Binder notes: a two-helix minibinder against Hemoglobin-2

The target is Hemoglobin-2 from Tenthredinoidea, the sawfly superfamily; the sequence used here may be one domain of the protein. Hemoglobins are heme proteins that bind oxygen.

Target sequence: MGGLLSSYWGYSGDDELDPASGLTGKQKRLVTETWGIMRQDPMKLGIAVMMRLFTKHPEYRSQFHAFKDTPHEDLPKNKRFQAHASAIANALSTIIDSLKDPGLLEAILISLGEKHHKRGQTVEQFNNLKLVLLVVFKEFLGSRWTPEVNNAWSKALDFVYSIIFKVYA

The site lies mostly on helices. Lys79, Arg80, Ala83, His84, Ser86, Ala87, Asn90 and Thr94 line one stretch, and Lys115, Lys118 and Arg119 lie further along the chain. His65 and Ala66 sit in a loop. The surface is therefore rich in positive charge, with a smaller patch of short and polar side chains around Ser86, Ala87 and Asn90.

The binder is a minibinder of 74 residues, and all the positions discussed below lie on its helix 1 or helix 2.

Starting binder sequence: DSNKKKIELIIVLLKFVAEDKEEIVEKLEKIKDNPGDKELVAELIKEIINALYDIEELLELIFSLLQQIKQENQ

Here is the predicted structure of the unmutated complex.
Amino acid sequence: MGGLLSSYWGYSGDDELDPASGLTGKQKRLVTETWGIMRQDPMKLGIAVMMRLFTKHPEYRSQFHAFKDTPHEDLPKNKRFQAHASAIANALSTIIDSLKDPGLLEAILISLGEKHHKRGQTVEQFNNLKLVLLVVFKEFLGSRWTPEVNNAWSKALDFVYSIIFKVYA
Amino acid sequence: DSNKKKIELIIVLLKFVAEDKEEIVEKLEKIKDNPGDKELVAELIKEIINALYDIEELLELIFSLLQQIKQENQ
């Protein structure tokens, strides 16, 4: 009895694939719910992402005009760095809030991709950012970072990147 | 209260835009004064373009924060 109820529990809507995004309703909900936790401190999240990115890829810092010469340990207190961290958290919120509307999401992501492409940012840099995001999200969520949450976020980021990378084709 | 913090950030972001504008003007004056120095001109143009991209990012954040304030004020 318990196994059959678990098999049917919440799966009709949750298992329904959105053909535009490739995510199920459950996957969209997992992303939205866990984002709701992480977005409560968006400056901390944006700082964590950028600090880990620069630890892993210190050469990327030279692309950020306003703080390229600031020592790594001083970045979290640098006001220009904090502004960029806020912009990252805001962009992620906009993207996540748009997952239910693939047409709107595509318009947002093409515009974002065009700006980054004009600035000389590469597919490799986006892929490295994806890895950093997943690590930081795992750190923020702790035990809430389950295999299902990991799969949902990885798939959401792959879908987002497939749209951004149209600009690079 | 939340909106007050967003407005304070917007004011700071506008000050950063002003700093980038002043930098761009200074670099353009250098180009005007040294138009035949092709290596210097190329480097200054690159720096100006990067500062313009920074301004774009700052303005986009300002617009987004204002839209959030507008939504919360409804």

The model does not settle on a reliable placement for this starting design, so its contacts cannot be read. Structures and changes in binding alike are computed here; nothing has been measured. Each trial is made on the running best and compared with it.

Trial 1. The mutations are p.Val25Ala/p.Asn50Gly, the first on helix 1 and the second on helix 2. What Val25 and Asn50 do at the interface is unknown, because the starting placement is unreliable. The pair is predicted to improve binding and becomes the running best. The complex now has a placement that can be read: Ala25 has no lasting contact with the target, and Gly50 only grazes target His65. Both new side chains are smaller, but these contacts do not explain the gain, and the two mutations are not separated.

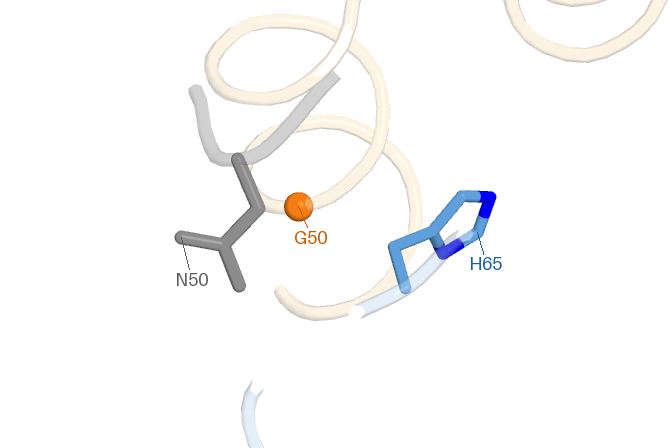
Close-up of p.Asn50Gly with target His65; the old side chain is gray, the new one orange and the target residue blue. In every panel, a dashed line is a polar contact in that particular model; the discussion ignores those that don't recur across predictions.

Trial 2. The mutation is p.Leu40Phe, on helix 2. Leu40 has no lasting contact with the target. The change exchanges one hydrophobic side chain for a larger, aromatic one. The predicted ranking is about level, and the running best stays as it is. Phe40 does not reach the target either, which fits a position with little direct say in binding.

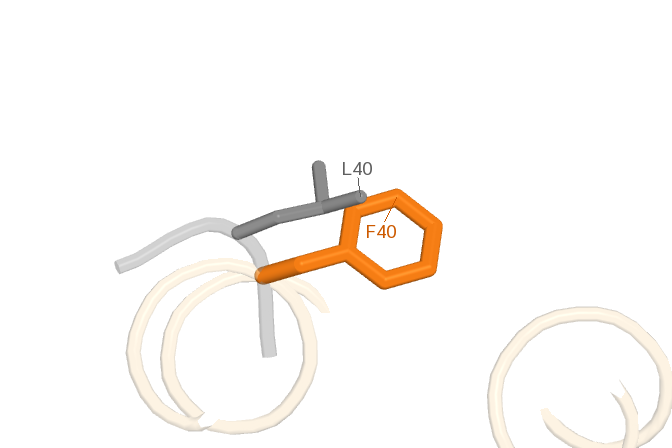
Close-up of p.Leu40Phe, with no target residue close enough to be drawn.

Trial 3. The mutation is p.Gln71Glu, near the end of helix 2. Gln71 makes no lasting contact with the target, and the change adds a negative charge. Predicted binding is essentially unchanged, and the mutation is not carried forward. Glu71 also stays clear of the target. The site is positively charged, but a new acid probably gains little when it has no partner within reach.

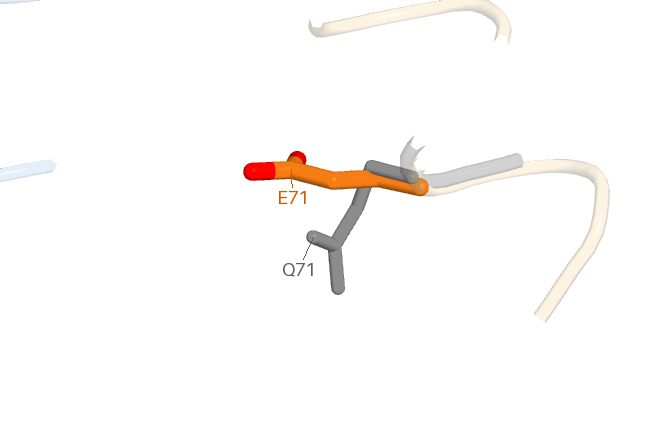
Close-up of p.Gln71Glu, with no target residue close enough to be drawn.

Trial 4. The mutations are p.Phe16Ile/p.Glu57Gly. On helix 1, Phe16 lies against target Lys79, Arg80 and Ala83, and its backbone hydrogen-bonds to Arg80. On helix 2, Glu57 hydrogen-bonds to target His84 and also packs against His84 and Ala87. The pair is expected to hurt binding, and the running best is kept. The placement is no longer reliable, so the new contacts cannot be read. A likely reason is lost contact: isoleucine lacks the aromatic ring, and glycine has no side chain to reach His84. The share of each mutation is unknown.

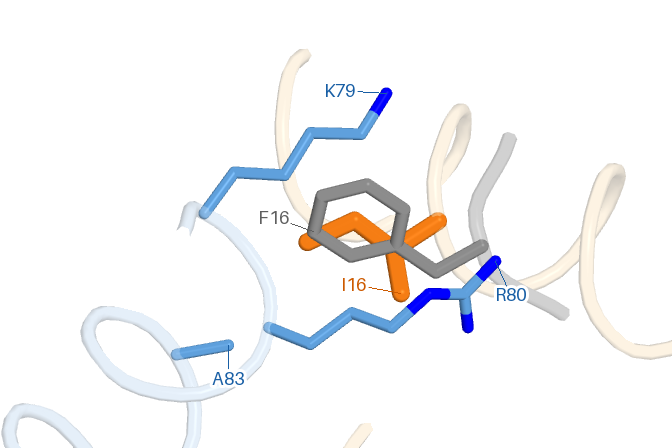
Close-up of p.Phe16Ile with target Lys79, Arg80 and Ala83.

Trial 5. The mutations are p.Glu47Tyr/p.Ala51Gln/p.Leu61Ile, all on helix 2. Glu47 just grazes target His65, Ala51 packs against the same histidine, and Leu61 packs against target Ala87 and Asn90. The modelled interface deteriorates sharply, and none of the three is carried forward. The model again gives no dependable placement. Larger side chains at 47 and 51 may crowd the area near His65, but the three changes cannot be told apart.

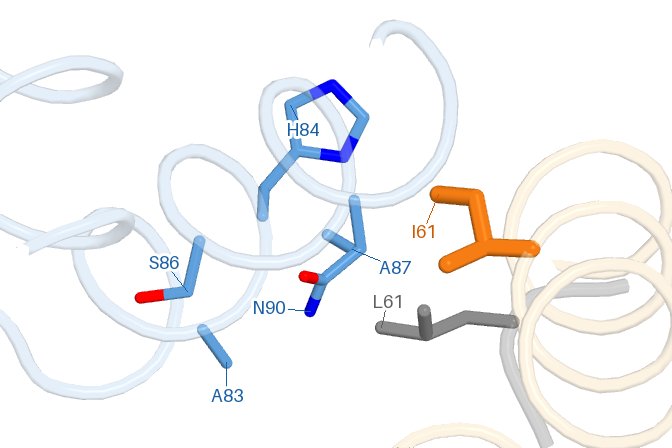
Close-up of p.Leu61Ile with target Ala83, His84, Ser86, Ala87 and Asn90.

Trial 6. The mutations are p.Ala51Gly/p.Glu60Lys, both on helix 2. Ala51 packs against target His65. Glu60 packs against target Lys115 and forms a salt bridge with it. The pair ranks worse by prediction, and the running best does not change. No trustworthy placement remains to show what Gly51 and Lys60 do. Charge offers a plausible reason: Lys60 would replace an attraction to Lys115 with a repulsion. Whether losing the small methyl group of Ala51 also matters is not isolated.

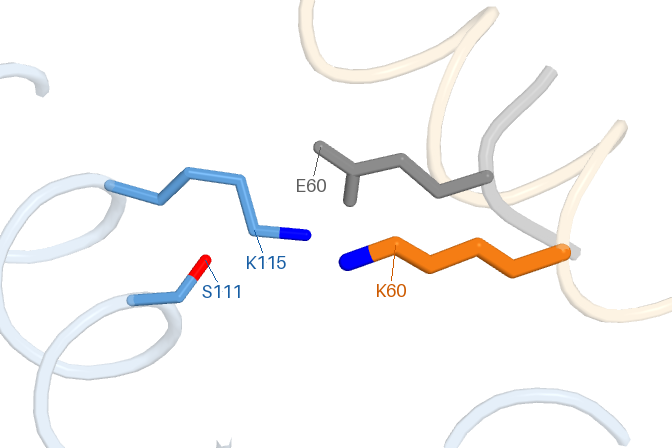
Close-up of p.Glu60Lys with target Ser111 and Lys115.

Trial 7. The mutation is p.Leu61Tyr, on helix 2. Leu61 packs against target Ala87 and Asn90 and makes no hydrogen bond. The modelled interface improves by a wide margin, and Tyr61 enters the running best. It packs against Ser86, Ala87 and Asn90 and hydrogen-bonds to Ser86. Elsewhere, the backbone hydrogen bond from Phe16 to Arg80 and the packing of Glu57 on Ala87 disappear. The likely advantage of tyrosine is that it joins a broad aromatic surface to a polar hydroxyl, which suits a patch that is itself partly polar.

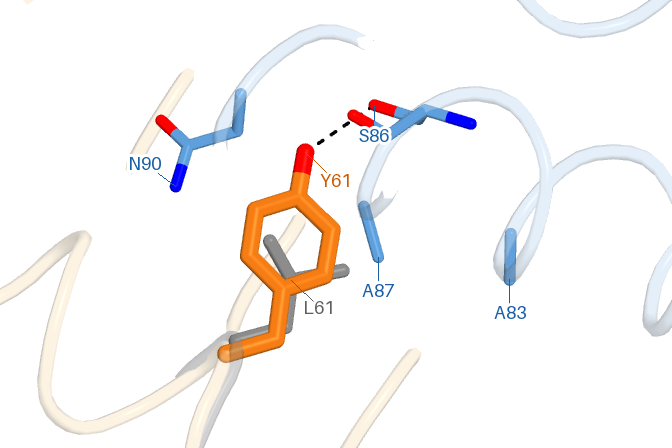
Close-up of p.Leu61Tyr with target Ala83, Ser86, Ala87 and Asn90.

Trial 8. The mutation is p.Tyr53Trp, on helix 2. Tyr53 packs against target Arg119. The predicted result is a near tie, so Tyr53 remains in the running best. Trp53 still packs against Arg119, and the residue's backbone now hydrogen-bonds to it as well. Both side chains are aromatic and can cover the arginine, which probably explains why the exchange matters so little.

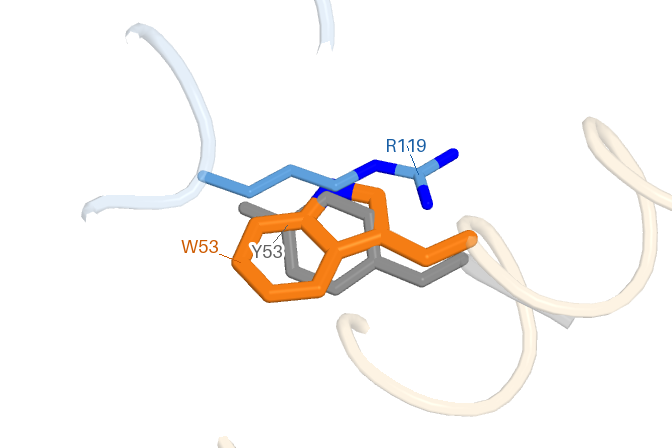
Close-up of p.Tyr53Trp with target Arg119.

Trial 9. The mutation is p.Glu23Arg, on helix 1. Glu23 hydrogen-bonds to target His65 and packs against it. The change reverses the charge at this position. It is predicted to impair binding, and Glu23 is retained. Arg23 lies close to target Arg80, so two positive charges face each other. The packing of Ala51 on His65 and the salt bridge between Asp54 and Arg80 are also lost. Repulsion between like charges is the likely cause.

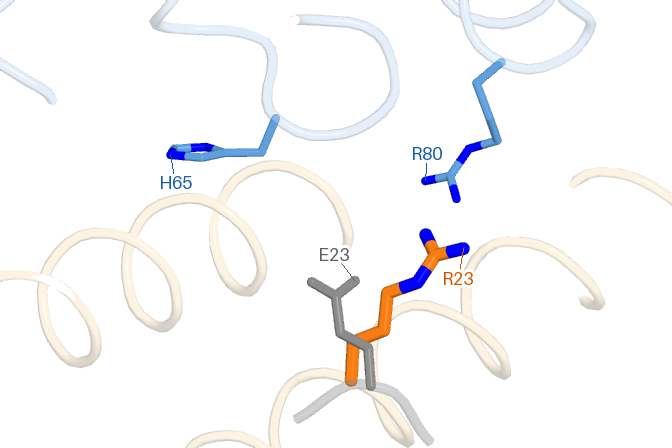
Close-up of p.Glu23Arg with target His65 and Arg80.

Trial 10. The mutation is p.Glu23Leu, at the same position of the same running best. Glu23 again starts with its hydrogen bond to target His65 and its packing there. This time the side chain becomes neutral and hydrophobic. Predicted binding hardly moves, and Glu23 stays. Leu23 has no lasting contact with the target, so the His65 contact seems dispensable in the model. Set beside trial 9, this suggests that the added positive charge does more harm than the loss of the glutamate.

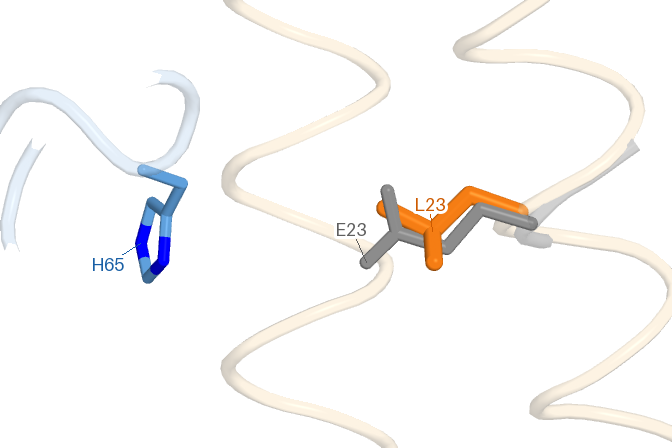
Close-up of p.Glu23Leu with target His65.

Trial 11. The mutation is p.Leu9Met, on helix 1. Leu9 touches target Ser86 only lightly. The change keeps a hydrophobic side chain but makes it unbranched and more flexible. It is expected to help binding, and Met9 joins the running best. Its contact with Ser86 is as light as before, so the listed contacts do not explain the gain.

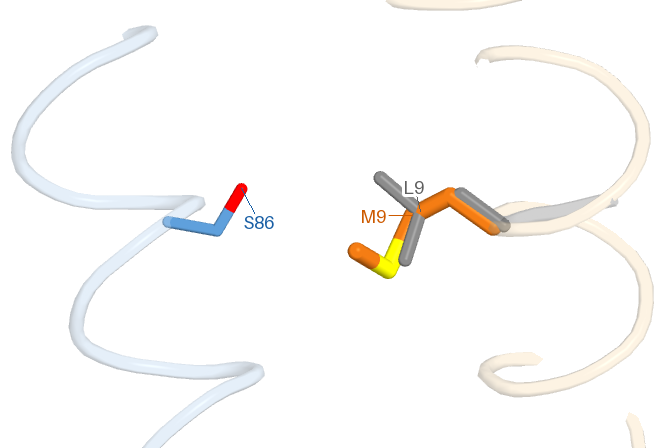
Close-up of p.Leu9Met with target Ser86.

Trial 12. The mutations are p.Glu56Gln/p.Tyr61Leu, both on helix 2. Glu56 packs against target Lys115 and forms a salt bridge with Arg119. Tyr61 hydrogen-bonds to target Ser86 and packs against Ser86, Ala87 and Asn90. The pair ranks far worse in the prediction, and both old residues stay. Gln56 still packs against Lys115 but loses the salt bridge, and Leu61 keeps its packing but loses the hydrogen bond. Nearby, Glu57 gives up salt bridges with Lys115 and Arg119 and turns to His84 and Ala87. Trial 7 isolates the leucine-to-tyrosine exchange, so undoing it probably accounts for part of the loss; the share of Glu56 remains open.

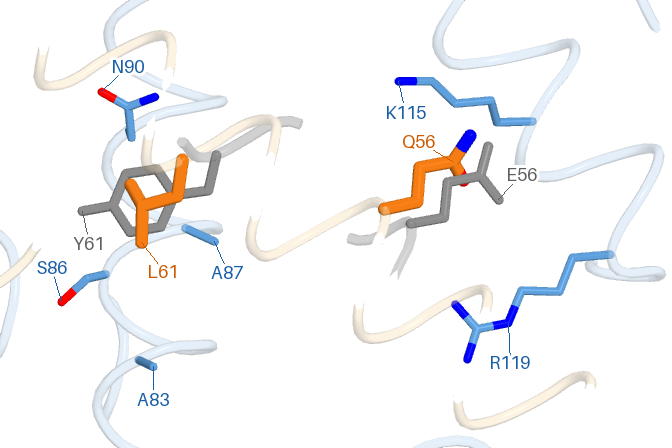
Close-up of p.Glu56Gln/p.Tyr61Leu with target Ala83, Ser86, Ala87, Asn90, Lys115 and Arg119.

Trial 13. The mutation is p.Glu60Asp, on helix 2. Glu60 forms a salt bridge with target Lys115. The change keeps the negative charge on a shorter side chain. No real shift in binding is predicted, and Glu60 stays for now. Asp60 holds the salt bridge with Lys115, while Glu57 exchanges its own salt bridge with Lys115 for packing on Arg119. Preserved charge is the simplest reading of the tie.

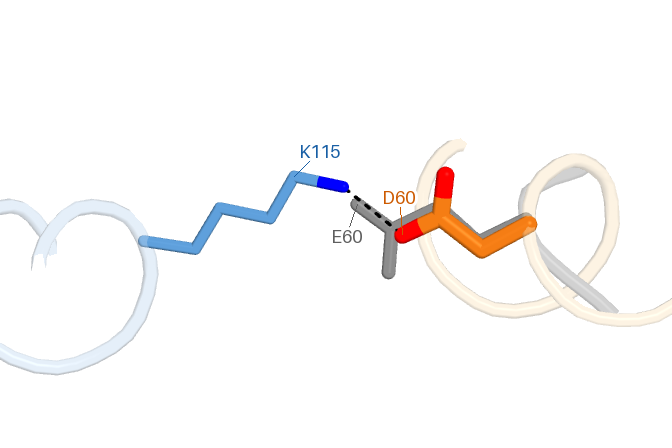
Close-up of p.Glu60Asp with target Lys115.

Trial 14. The mutations are p.Lys30Thr/p.Leu58Asn/p.Glu60Asp. Lys30, on helix 1, has no lasting contact with the target. On helix 2, Leu58 grazes target Arg80 and Glu60 forms its salt bridge with Lys115. The trio is predicted to improve binding and becomes the running best. Thr30 still touches nothing, Asn58 grazes Arg80 as before, and Asp60 keeps its salt bridge. Asp54 trades its salt bridge with Arg80 for packing on His65 and a hydrogen bond to the backbone of Ala66. Glu57 hydrogen-bonds to His84 and gives up Lys115, and Ala51 leaves His65. Since p.Glu60Asp alone changes little in trial 13, the gain probably needs one or both of the other mutations, but which one is unresolved.

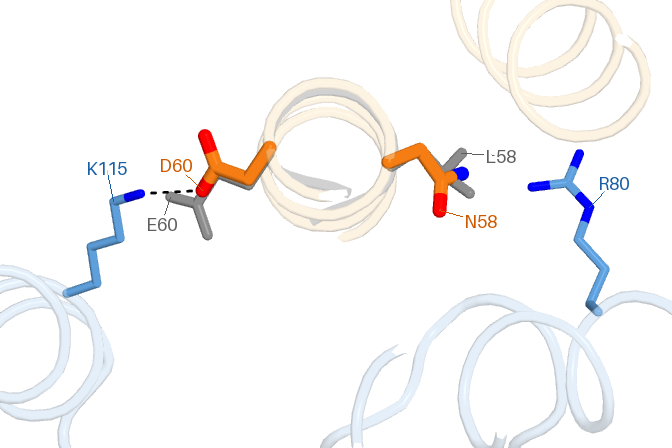
Close-up of p.Leu58Asn and p.Glu60Asp with target Arg80 and Lys115.

Trial 15. The mutation is p.Phe63Leu, on helix 2. Phe63 makes no lasting contact with the target. The change removes an aromatic ring but keeps the position hydrophobic. The two versions are predicted to bind about equally well, and Phe63 is kept. Leu63 does not touch the target either, in keeping with a position outside the direct interface.

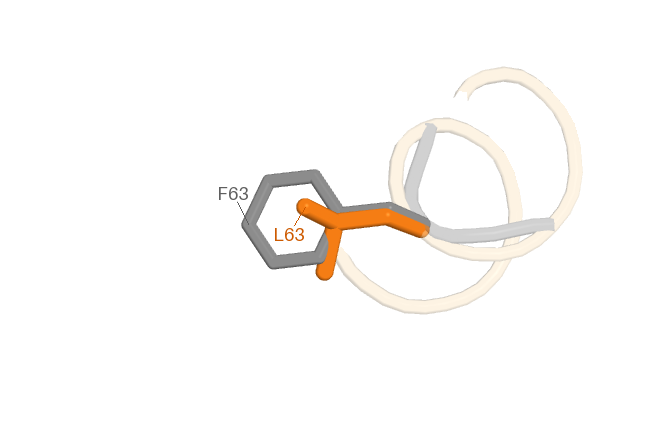
Close-up of p.Phe63Leu, with no target residue close enough to be drawn.

Trial 16. The mutation is p.Tyr61Arg, on helix 2. Tyr61 hydrogen-bonds to both the side chain and the backbone of target Ser86, and packs against Ser86, Ala87 and Asn90. The change brings in a long, positively charged side chain. Binding is predicted to suffer badly, and Tyr61 stays. Arg61 hydrogen-bonds to the backbone of Ala83 and packs only against Ala87. Contacts of Glu47 and Asp54 with His65, and of Glu56 with Lys115, are lost too. The likely reason is that arginine gives up the aromatic contact and adds positive charge to an already positive site.

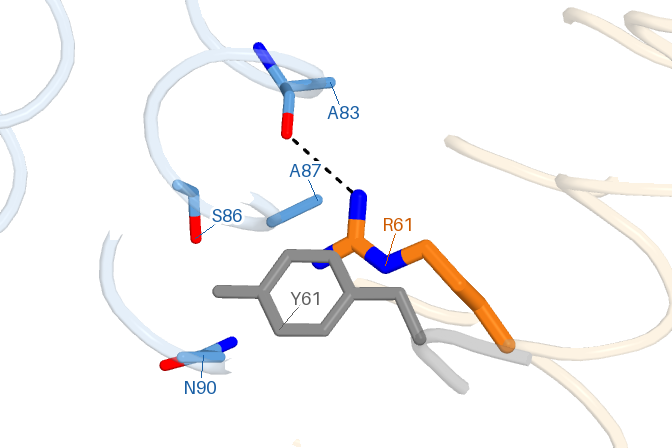
Close-up of p.Tyr61Arg with target Ala83, Ser86, Ala87 and Asn90.

The overall best is the design from trial 14. It carries p.Leu9Met/p.Val25Ala/p.Lys30Thr/p.Asn50Gly/p.Leu58Asn/p.Glu60Asp/p.Leu61Tyr, is predicted to bind far better than the starting design, and has a confidently modelled interface.

Final binder sequence: DSNKKKIEMIIVLLKFVAEDKEEIAEKLETIKDNPGDKELVAELIKEIIGALYDIEENLDYIFSLLQQIKQENQ

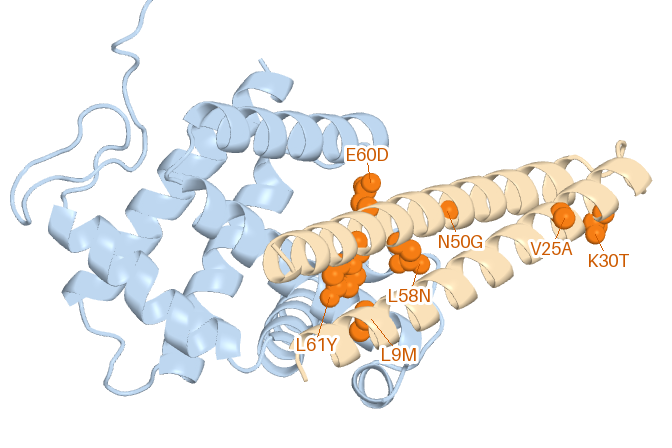
The whole final complex, with the target pale blue, the binder pale orange and the side chains that differ from the start shown as orange spheres.

What this target wants from a binder, as far as the predictions show, is an aromatic anchor surrounded by acids. Position 61 is the clearest case: tyrosine is favored over leucine and arginine at the patch of Ser86, Ala87 and Asn90. Position 53 favors an aromatic side chain against Arg119, with tyrosine and tryptophan about equal. Phe16 covers Lys79, Arg80 and Ala83, though its value is tested only together with Glu57.

The acids answer the target's positive charge. In the final model, Glu19 and Asp20 pair with Arg80, Glu56 with Lys118 and Arg119, and Asp60 with Lys115. At position 60, glutamate and aspartate serve about equally well. Position 23 tolerates leucine but not arginine. Asp54 and Glu57 reach the loop at His65 and Ala66 and the helix at His84, while Ser64 and Gln68 hydrogen-bond to Asn90; none of these four is tested alone.

The main thing to avoid is positive charge facing the site, as the arginines at 23 and 61 show and the lysine at 60 suggests. Changes at positions 40, 63 and 71, away from the target, are predicted to matter little. The gains that include positions 9, 25, 30, 50 and 58 are worth keeping, but the contacts do not explain them, so they offer no general rule.